How does a small binder grip a surface that mixes oily side chains with exposed backbone and charges of both signs? It has to cover the nonpolar parts without leaving polar groups stranded away from water. That was the problem facing a nanobody directed at the molybdopterin synthase catalytic subunit from Oceanococcus atlanticus.

Target sequence: MEADMHLTHNAIALEPLLASTSNACGASLLFTGTVREHNEGRPVNGMRYTAHEPLAEKALAEICREAEQQFAVATCHIVHRLGELRLGDISVAIVVHSAHRAAAYEASRFAIEALKARVPIFKQEFYTDGDARYLDGQTLDAAL

Starting nanobody: EVQLVESGGGLVQAGGSLRLSCVASGIGADLVAVAWYRQPPGNERDWVATIFRGLKYYADSVKGRFTVSRDNAKNTLYLQMNSLEPEDTATYYCWDVRRQIWGQGTLVTVSS

A model of the two together, with the target as the first chain:
């Protein structure tokens, strides 16, 4: 499971992420980010995610390793979807498997915050009035 | 709209150096997340170097020989290439990560 890609152009499959636990784990925590219908009061009809794929893959792998080591969780996996997404589509999933729930919450929060701070993934919103804009200067961080 | 223009390519002997420039222009142009790629003759584009959030990243094949930098006042990205080898022969491209915009490229030929 650790050899899986952290970026995909396809819909994110949640079931394999949840199933990657082990008998040593008593807690699993899943975080998802989804495309919402509003941004700053404007109706949104879709989103496009772009990335520096080599660096994003490396950064996501590092974050997962750091989360596992720092919080002693068995597994931290991150998958981020790229390309054009519609309302309700899952853009990112983070799963943590651990012996106990406290470490899982800490690892998950660390992972999402590190992703936003370090990973070169960017988003462009499409509005229902037909306007399409990159959020230049608004989202230089991860697209969550 | 935003455009990227590379320059500084040319013919150089093995062991030599070149400095490439990439100027970003147009309304809203910036160098927030920009990278260098190269396309050797008959091959696909390969990642070379990126500057992101003030940090510099390099492909293994160029570490220690190439240095990426930028001058935000001039909206210019640089690639300093030292100890050039014939395998570095390629068209070098500047790429804006957010906008997915490529420059037109500048040819570097390294002779043996």
């Amino acid at each position: 499971m650790e050899a899986d890609m952290h970026l995909t152009h396809n819909a994110i499959a949640l079931e394999p992420l949840l199933a990657s636990t082990s008998n040593a784990c008593g807690a699993s925590l899943l975080f998802t980010g989804t495309v919402r219908e509003h941004n700053e009061g404007r109706p949104v009809n879709g989103m496009r995610y772009t990335a520096h794929e080599p660096l994003a893959e490396k950064a996501l792998a590092e974050i997962c390793r750091e989360a596992e080591q720092q919080f002693a969780v068995a597994t931290c996996h991150i998958v981020h979807r790229l390309g054009e997404l519609r309302l309700g589509d899952i853009s990112v999933a983070i799963v943590v498997h651990s012996a106990h729930r406290a470490a899982a919450y800490e690892a998950s929060r660390f992972a999402i915050e590190a992703l936003k701070a370090r990973v070169p993934i960017f988003k462009q919103e499409f509005y229902t009035d037909g306007d399409a804009r990159y959020l230049d200067g608004q989202t230089l961080d991860a697209a969550l | 709209e935003v455009q990227l223009v590379e320059s500084g390519g040319g013919l150089v002997q093995a062991g030599g150096s070149l400095r490439l420039s990439c100027v970003a222009s147009g309304i809203g142009a910036d160098l927030v997340a920009v990278a260098w790629y190269r396309q050797p003759p008959g091959n696909e584009r390969d990642w070379v170097a990126t500057i992101f959030r003030g940090l510099k990243y390099y492909a293994d094949s160029v570490k220690g020989r190439f240095t990426v930098s930028r001058d935000n006042a001039k909206n210019t990205l640089y690639l300093q290439m030292n100890s050039l080898e014939p395998e570095d022969t390629a068209t070098y491209y500047c790429w804006d990560v957010r906008r997915q915009i490529w420059g037109q490229g500048t040819l570097v030929t390294v002779s043996s």

Residues are numbered sequentially along each chain, not by an antibody scheme. All structures and binding changes came from a model's prediction of each variant's interface, and none was measured.

In the starting model, the binder's Ala33, Phe52, Val97 and Arg98 gathered around target Phe122, while its Trp47 and Thr50 met target His52 and Leu55. This design was the first baseline, the running best on which each round was built and against which it was judged.

Round 1 tried A35R+Y57W. The binder's Ala35, in CDR1, had only grazed target His52, and Tyr57, in CDR2, had rested on target Leu55. Predicted binding was far weaker, and the pair was dropped. The model could not place the variant reliably, so contacts offered no explanation, though a long, charged arginine may not have fitted where alanine sat.

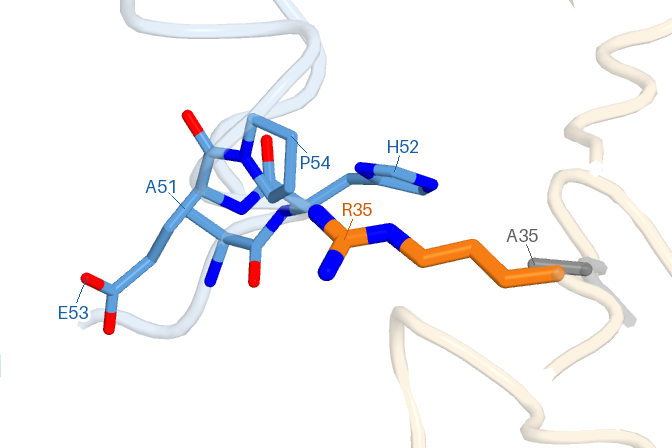
A35R laid onto the earlier pose near target Ala51, His52, Glu53 and Pro54, with the old side chain gray, the new one orange and target residues blue. Throughout, dashed lines are the polar contacts of just the one model drawn; a bond that most other predictions lack is treated as absent in the text.

Round 2 combined Y57V+V97Y, changing the tyrosine on target Leu55 and the CDR3 valine that lay against target Ala51, His52 and Phe122. The calculation strongly disfavored the pair. No dependable pose emerged. A tyrosine ring may have been too bulky at position 97, or valine too short at 57.

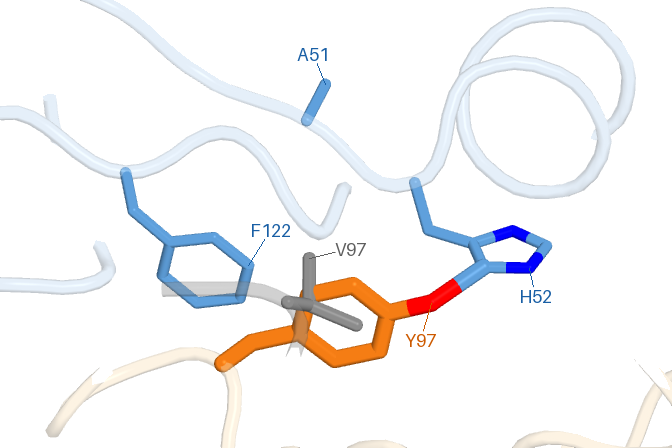
V97Y beside target Ala51, His52 and Phe122.

Round 3 made A35V+R53S, replacing the alanine near target His52 and a CDR2 arginine that hydrogen-bonded to the backbone of target Ala117. The modelled interaction got stronger, and this variant became the baseline. Val35 now packed against target His52, whereas Ser53 found no lasting partner. A modest gain in nonpolar bulk may have outweighed the lost hydrogen bond, although neither substitution was tested alone.

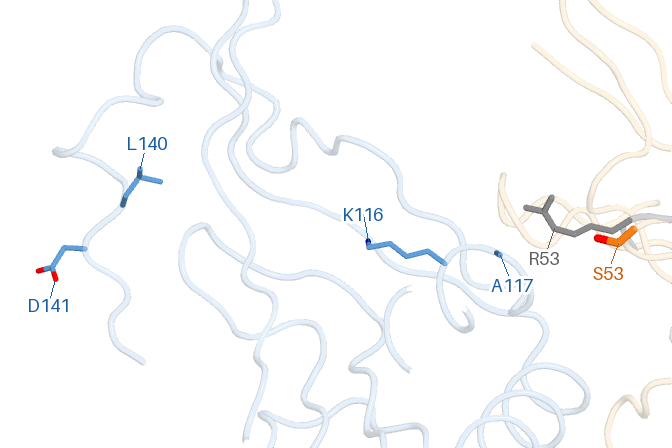
R53S with target Lys116, Ala117, Leu140 and Asp141.

In round 4, F52Y+Y57E altered two CDR2 rings: Phe52, which touched target Val119, Pro120 and Phe122, and Tyr57, on target Leu55. This was predicted to weaken binding greatly, and the baseline stood. Tyr52 kept target Pro120 and Phe122 but lost Val119, while Glu57 stayed on target Leu55 and formed a salt bridge with target Lys58. Polar groups pay a price for leaving water, and the new ion pair perhaps did not repay it.

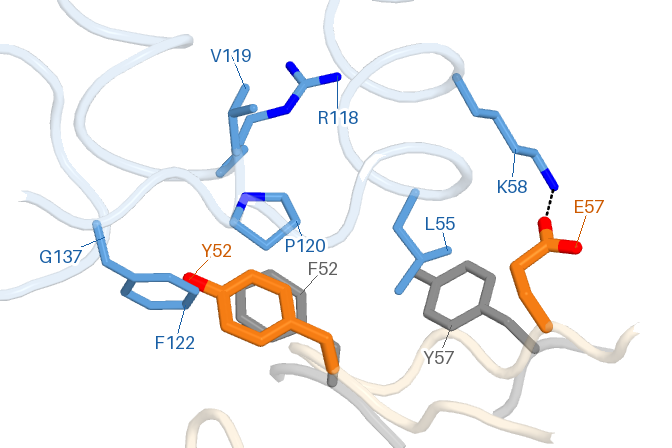
F52Y+Y57E among target residues including Leu55, Lys58, Val119, Pro120 and Phe122.

Round 5 introduced S53K+R98I. In the baseline, Ser53 had no steady contact, and Arg98 of CDR3 lay against target Phe122. Predicted binding was stronger, so both substitutions were carried forward. Lys53 recovered the hydrogen bond to the backbone of target Ala117. Ile98 touched target Phe122, Gln124 and Leu140, and its backbone bonded to target Arg48. Lysine probably supplied reach that serine lacked, while isoleucine may have broadened the packing around the phenylalanine.

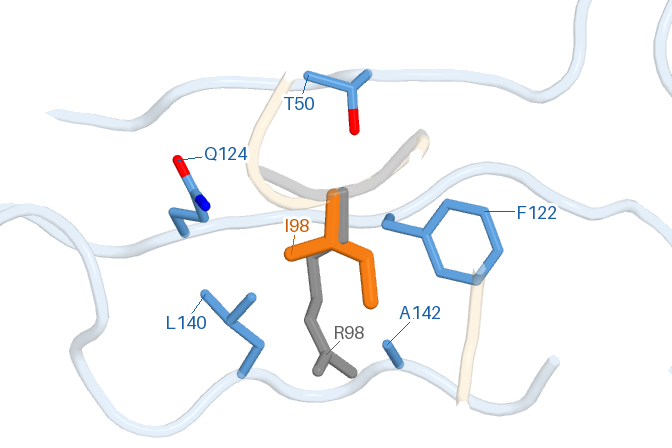
R98I, with the old binder laid onto the new pose, near target Thr50, Phe122, Gln124 and Leu140.

Round 6 tested T50D+Y57D in CDR2. The binder's Thr50 had hydrogen-bonded to target His52 and packed against it and target Leu55, which Tyr57 also touched. The modelled interaction got much weaker, and neither substitution was kept. There was no trustworthy pose to inspect, but placing carboxylates against a leucine would plausibly be costly.

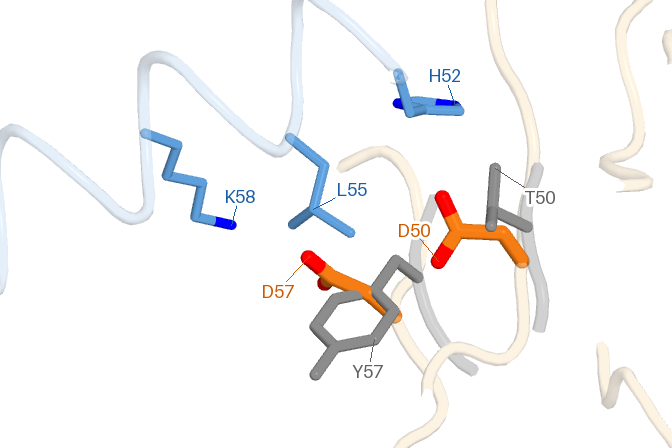
T50D+Y57D with target His52, Leu55 and Lys58.

Round 7 paired T50A+V97I. The binder's Thr50 still bonded to target His52, while Val97 touched target Thr50, Ala51, His52 and Phe122 and bonded through its backbone to that threonine. The calculation favored this variant, making it the baseline. Ala50 only brushed target Leu55, and Ile97 kept the backbone bond and the packing on Ala51, His52 and Phe122.

The neighbors adjusted too. Target His52 now hydrogen-bonded to framework Tyr37 instead of the binder's Trp47, Lys53 moved its bond from the backbone of target Ala117 to that of Lys116, and binder Phe52 lost target Val119. Shrinking one side chain while enlarging another may have let the histidine settle more comfortably.

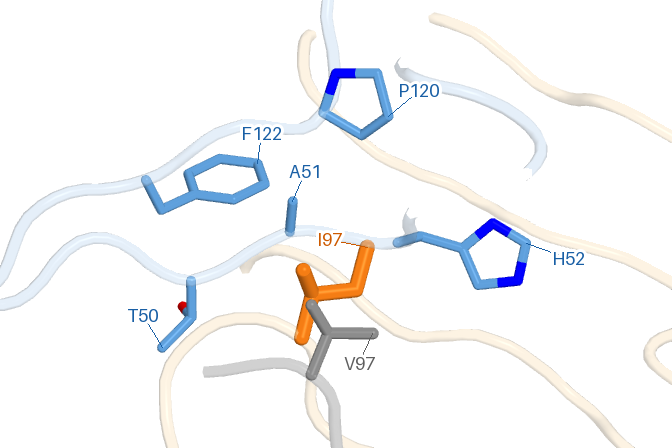
V97I beside target Thr50, Ala51, His52, Pro120 and Phe122.

Round 8 turned to CDR3 with W95M+I97L. Trp95 had leaned on target His52, and Ile97 had contacted the target stretch from Thr50 to His52 as well as Phe122. Binding was predicted to be far weaker, and the baseline was retained. The pose shifted: Met95 had no stable contact, Leu97 held only target His52 and Phe122, and binder positions 97 and 98 both lost their backbone bonds to target Thr50. The broad indole, the branching of isoleucine or both probably helped hold the loop in register.

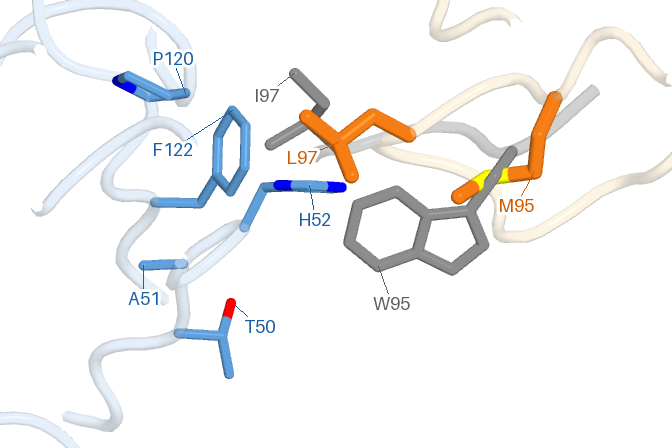
W95M+I97L with target Thr50, Ala51, His52, Pro120 and Phe122.

Round 9 brought A33L+Q100T, at a CDR1 alanine touching target Phe122 and a CDR3 glutamine touching target Thr50. The pair was heavily disfavored by the calculation and was discarded. Without a reliable pose the cause remained open, though leucine may have crowded a ring that alanine already reached.

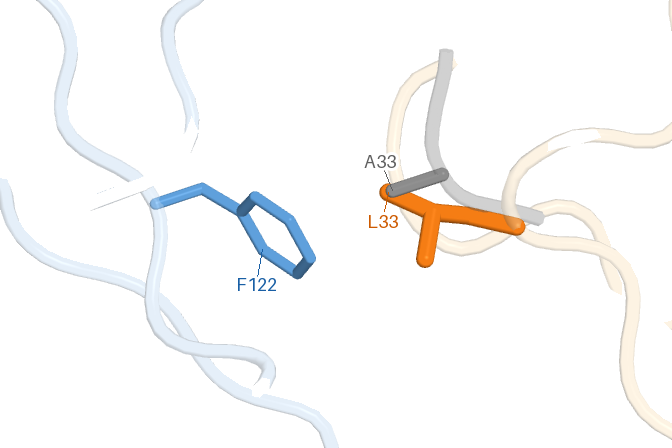
A33L next to target Phe122.

Round 10 made Y57R+R99K. Tyr57 lay on target Leu55, and Arg99 in CDR3 only skimmed target Arg48 and Gln124. The substitutions were predicted to strengthen binding and entered the baseline. Arg57 preserved the leucine contact, Lys99 formed a salt bridge with target Asp136, and the backbone of binder Ile27 gained a hydrogen bond to target Gln138. Arginine's hydrocarbon stem may have stood in for the ring while the new polar contacts added grip, but the credit could not be divided.

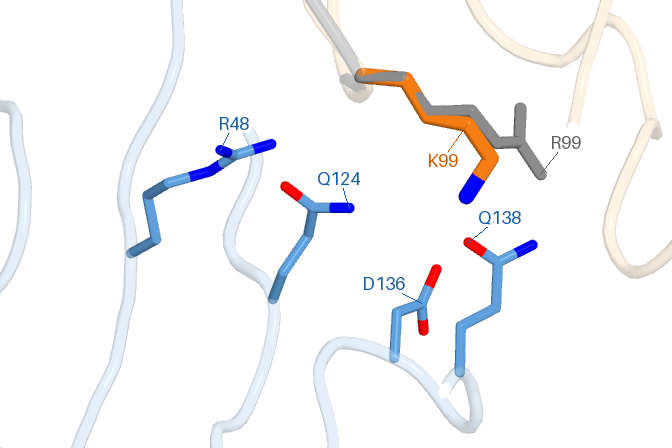
R99K with target Arg48, Gln124, Asp136 and Gln138.

Round 11 examined L55I+I97V. The binder's own Leu55, in CDR2, had rested on target Arg118, and Ile97 had bonded to target Thr50 while packing against Ala51, His52 and Phe122. Predicted binding was weaker, so the baseline stayed. Both new residues kept their packing partners, but the backbone bond at position 97 disappeared, as did the Ile27 bond and the contact between Trp95 and target His52. Binder Lys63 also came near the like charge of target Lys58. Small changes in shape seemed to have loosened the wider fit.

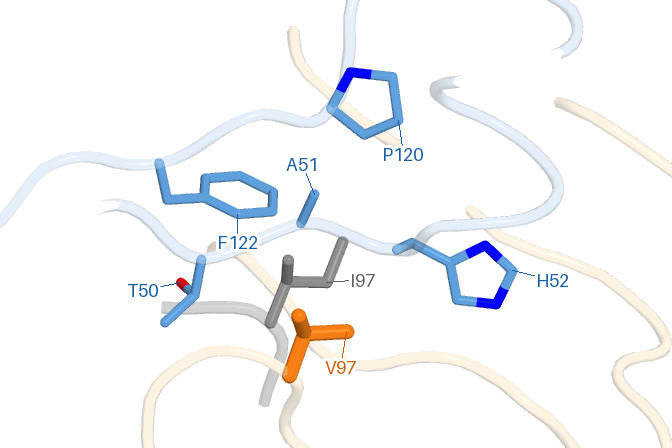
I97V beside target Thr50, Ala51, His52, Pro120 and Phe122.

Round 12 applied K53I+L55Y. Lys53 had hydrogen-bonded to the backbone of target Lys116 and Val119 and lain against Val119 and Phe122, while binder Leu55 touched target Arg118. The modelled interaction weakened sharply, and the variant was set aside. Tyr55 still met Arg118, but Ile53 made only a glancing contact with target Ala142. An isoleucine side chain cannot donate hydrogen bonds, which may have contributed, although an earlier baseline had managed with an unengaged serine here.

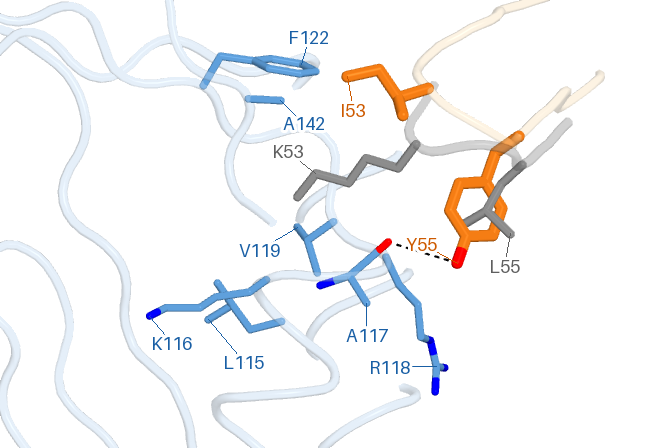
K53I+L55Y among target residues including Lys116, Arg118, Val119, Phe122 and Ala142.

In round 13, V35H+W95M replaced two binder residues that both pressed on target His52. The calculation disfavored this by a wide margin, leaving the baseline unchanged. The model found no convincing pose. Position 35 may have been too tight for histidine, as suspected for arginine, but W95M had also appeared in round 8 and could have been responsible.

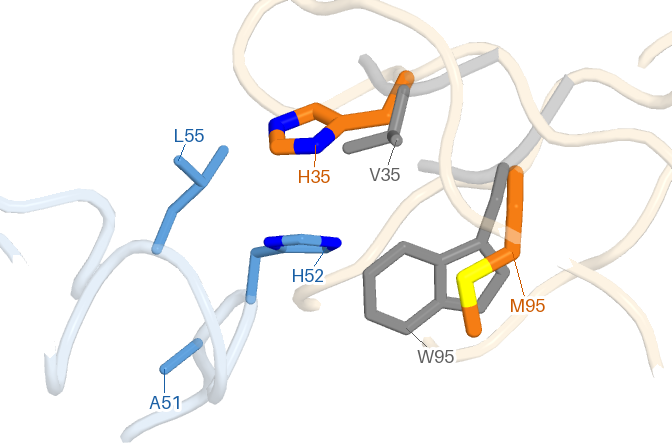
V35H+W95M laid onto the earlier pose, with target Ala51, His52 and Leu55.

Round 14 tried F52L+I97V. Binder Phe52 sat on target Pro120, and Ile97 spanned target Thr50, Ala51, His52 and Phe122. Much weaker binding was predicted, and the pair was not adopted. Leu52 touched target His52, Pro120 and Phe122, and Val97 kept its predecessor's partners. However, Tyr37 lost its hold on target His52, and Ile27 lost its bond to target Gln138. Those indirect losses may have mattered more than the local gains.

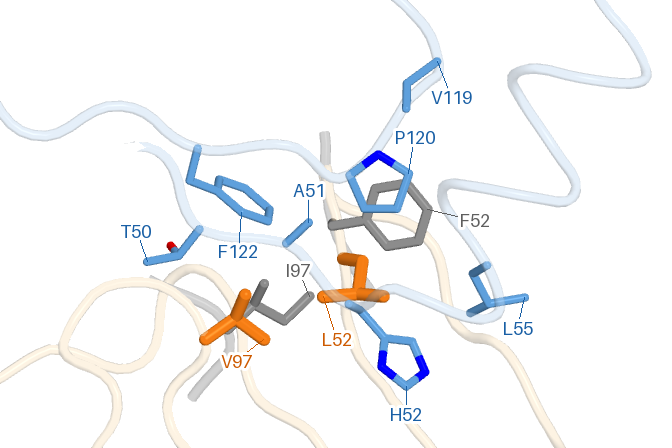
F52L+I97V with target residues including Thr50, His52, Pro120 and Phe122.

Round 15 combined F52D+L55W, at the binder residues resting on target Pro120 and Arg118, respectively. These substitutions were predicted to weaken binding severely and were dropped. In a shifted pose, Asp52 scarcely reached target Phe122, Trp55 moved onto target Leu55 and Pro120, and Lys53 lost its bonds to the target backbone. A short, charged side chain was probably a poor replacement for a ring lying against proline.

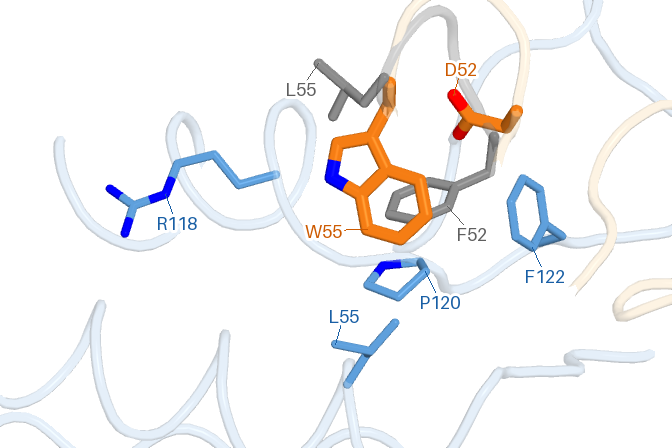
F52D+L55W, with the old binder laid onto the new pose, near target Leu55, Arg118, Pro120 and Phe122.

The best design overall was the baseline from round 10, carrying A35V+T50A+R53K+Y57R+V97I+R98I+R99K. Its predicted binding was far stronger than that of the starting nanobody, and its interface was modelled with confidence.

Final nanobody: EVQLVESGGGLVQAGGSLRLSCVASGIGADLVAVVWYRQPPGNERDWVAAIFKGLKRYADSVKGRFTVSRDNAKNTLYLQMNSLEPEDTATYYCWDIIKQIWGQGTLVTVSS

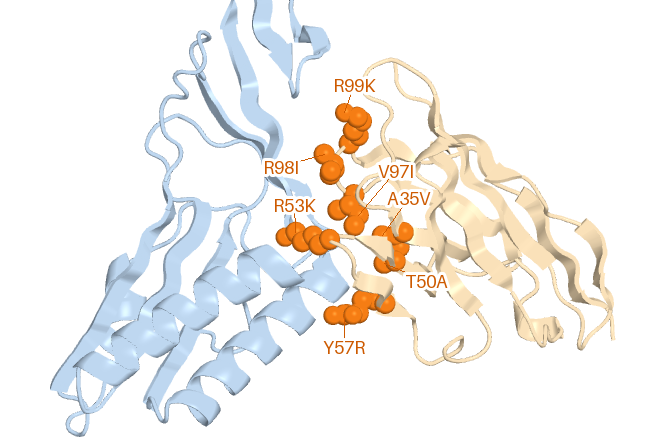
The whole final complex, with the target pale blue, the binder pale orange and side chains that differ from the start as orange spheres.

For this target, the predictions favored close, mostly nonpolar packing around its His52 and Phe122. The binder surrounded the histidine with compact Val35, branched Ile97 and aromatic Tyr37, Trp47 and Trp95, with a small alanine at position 50. It met the phenylalanine with Ala33, Ile97 and Ile98, and covered target Pro120 with Phe52. The favored polar anchors were backbone bonds from binder positions 97 and 98 to target Thr50, a long donor such as Lys53 reaching the target backbone, and Lys99 opposite target Asp136. Tyrosine or arginine at position 57 served to cover target Leu55.

The calculation disfavored variants with acids at binder positions 50, 52 or 57, bulky residues at 33 or 35, or replacements for Phe52, Lys53, Trp95 or Ile97. Because every substitution came with a partner, these were predicted preferences of combinations, and the share of any single residue remained an inference.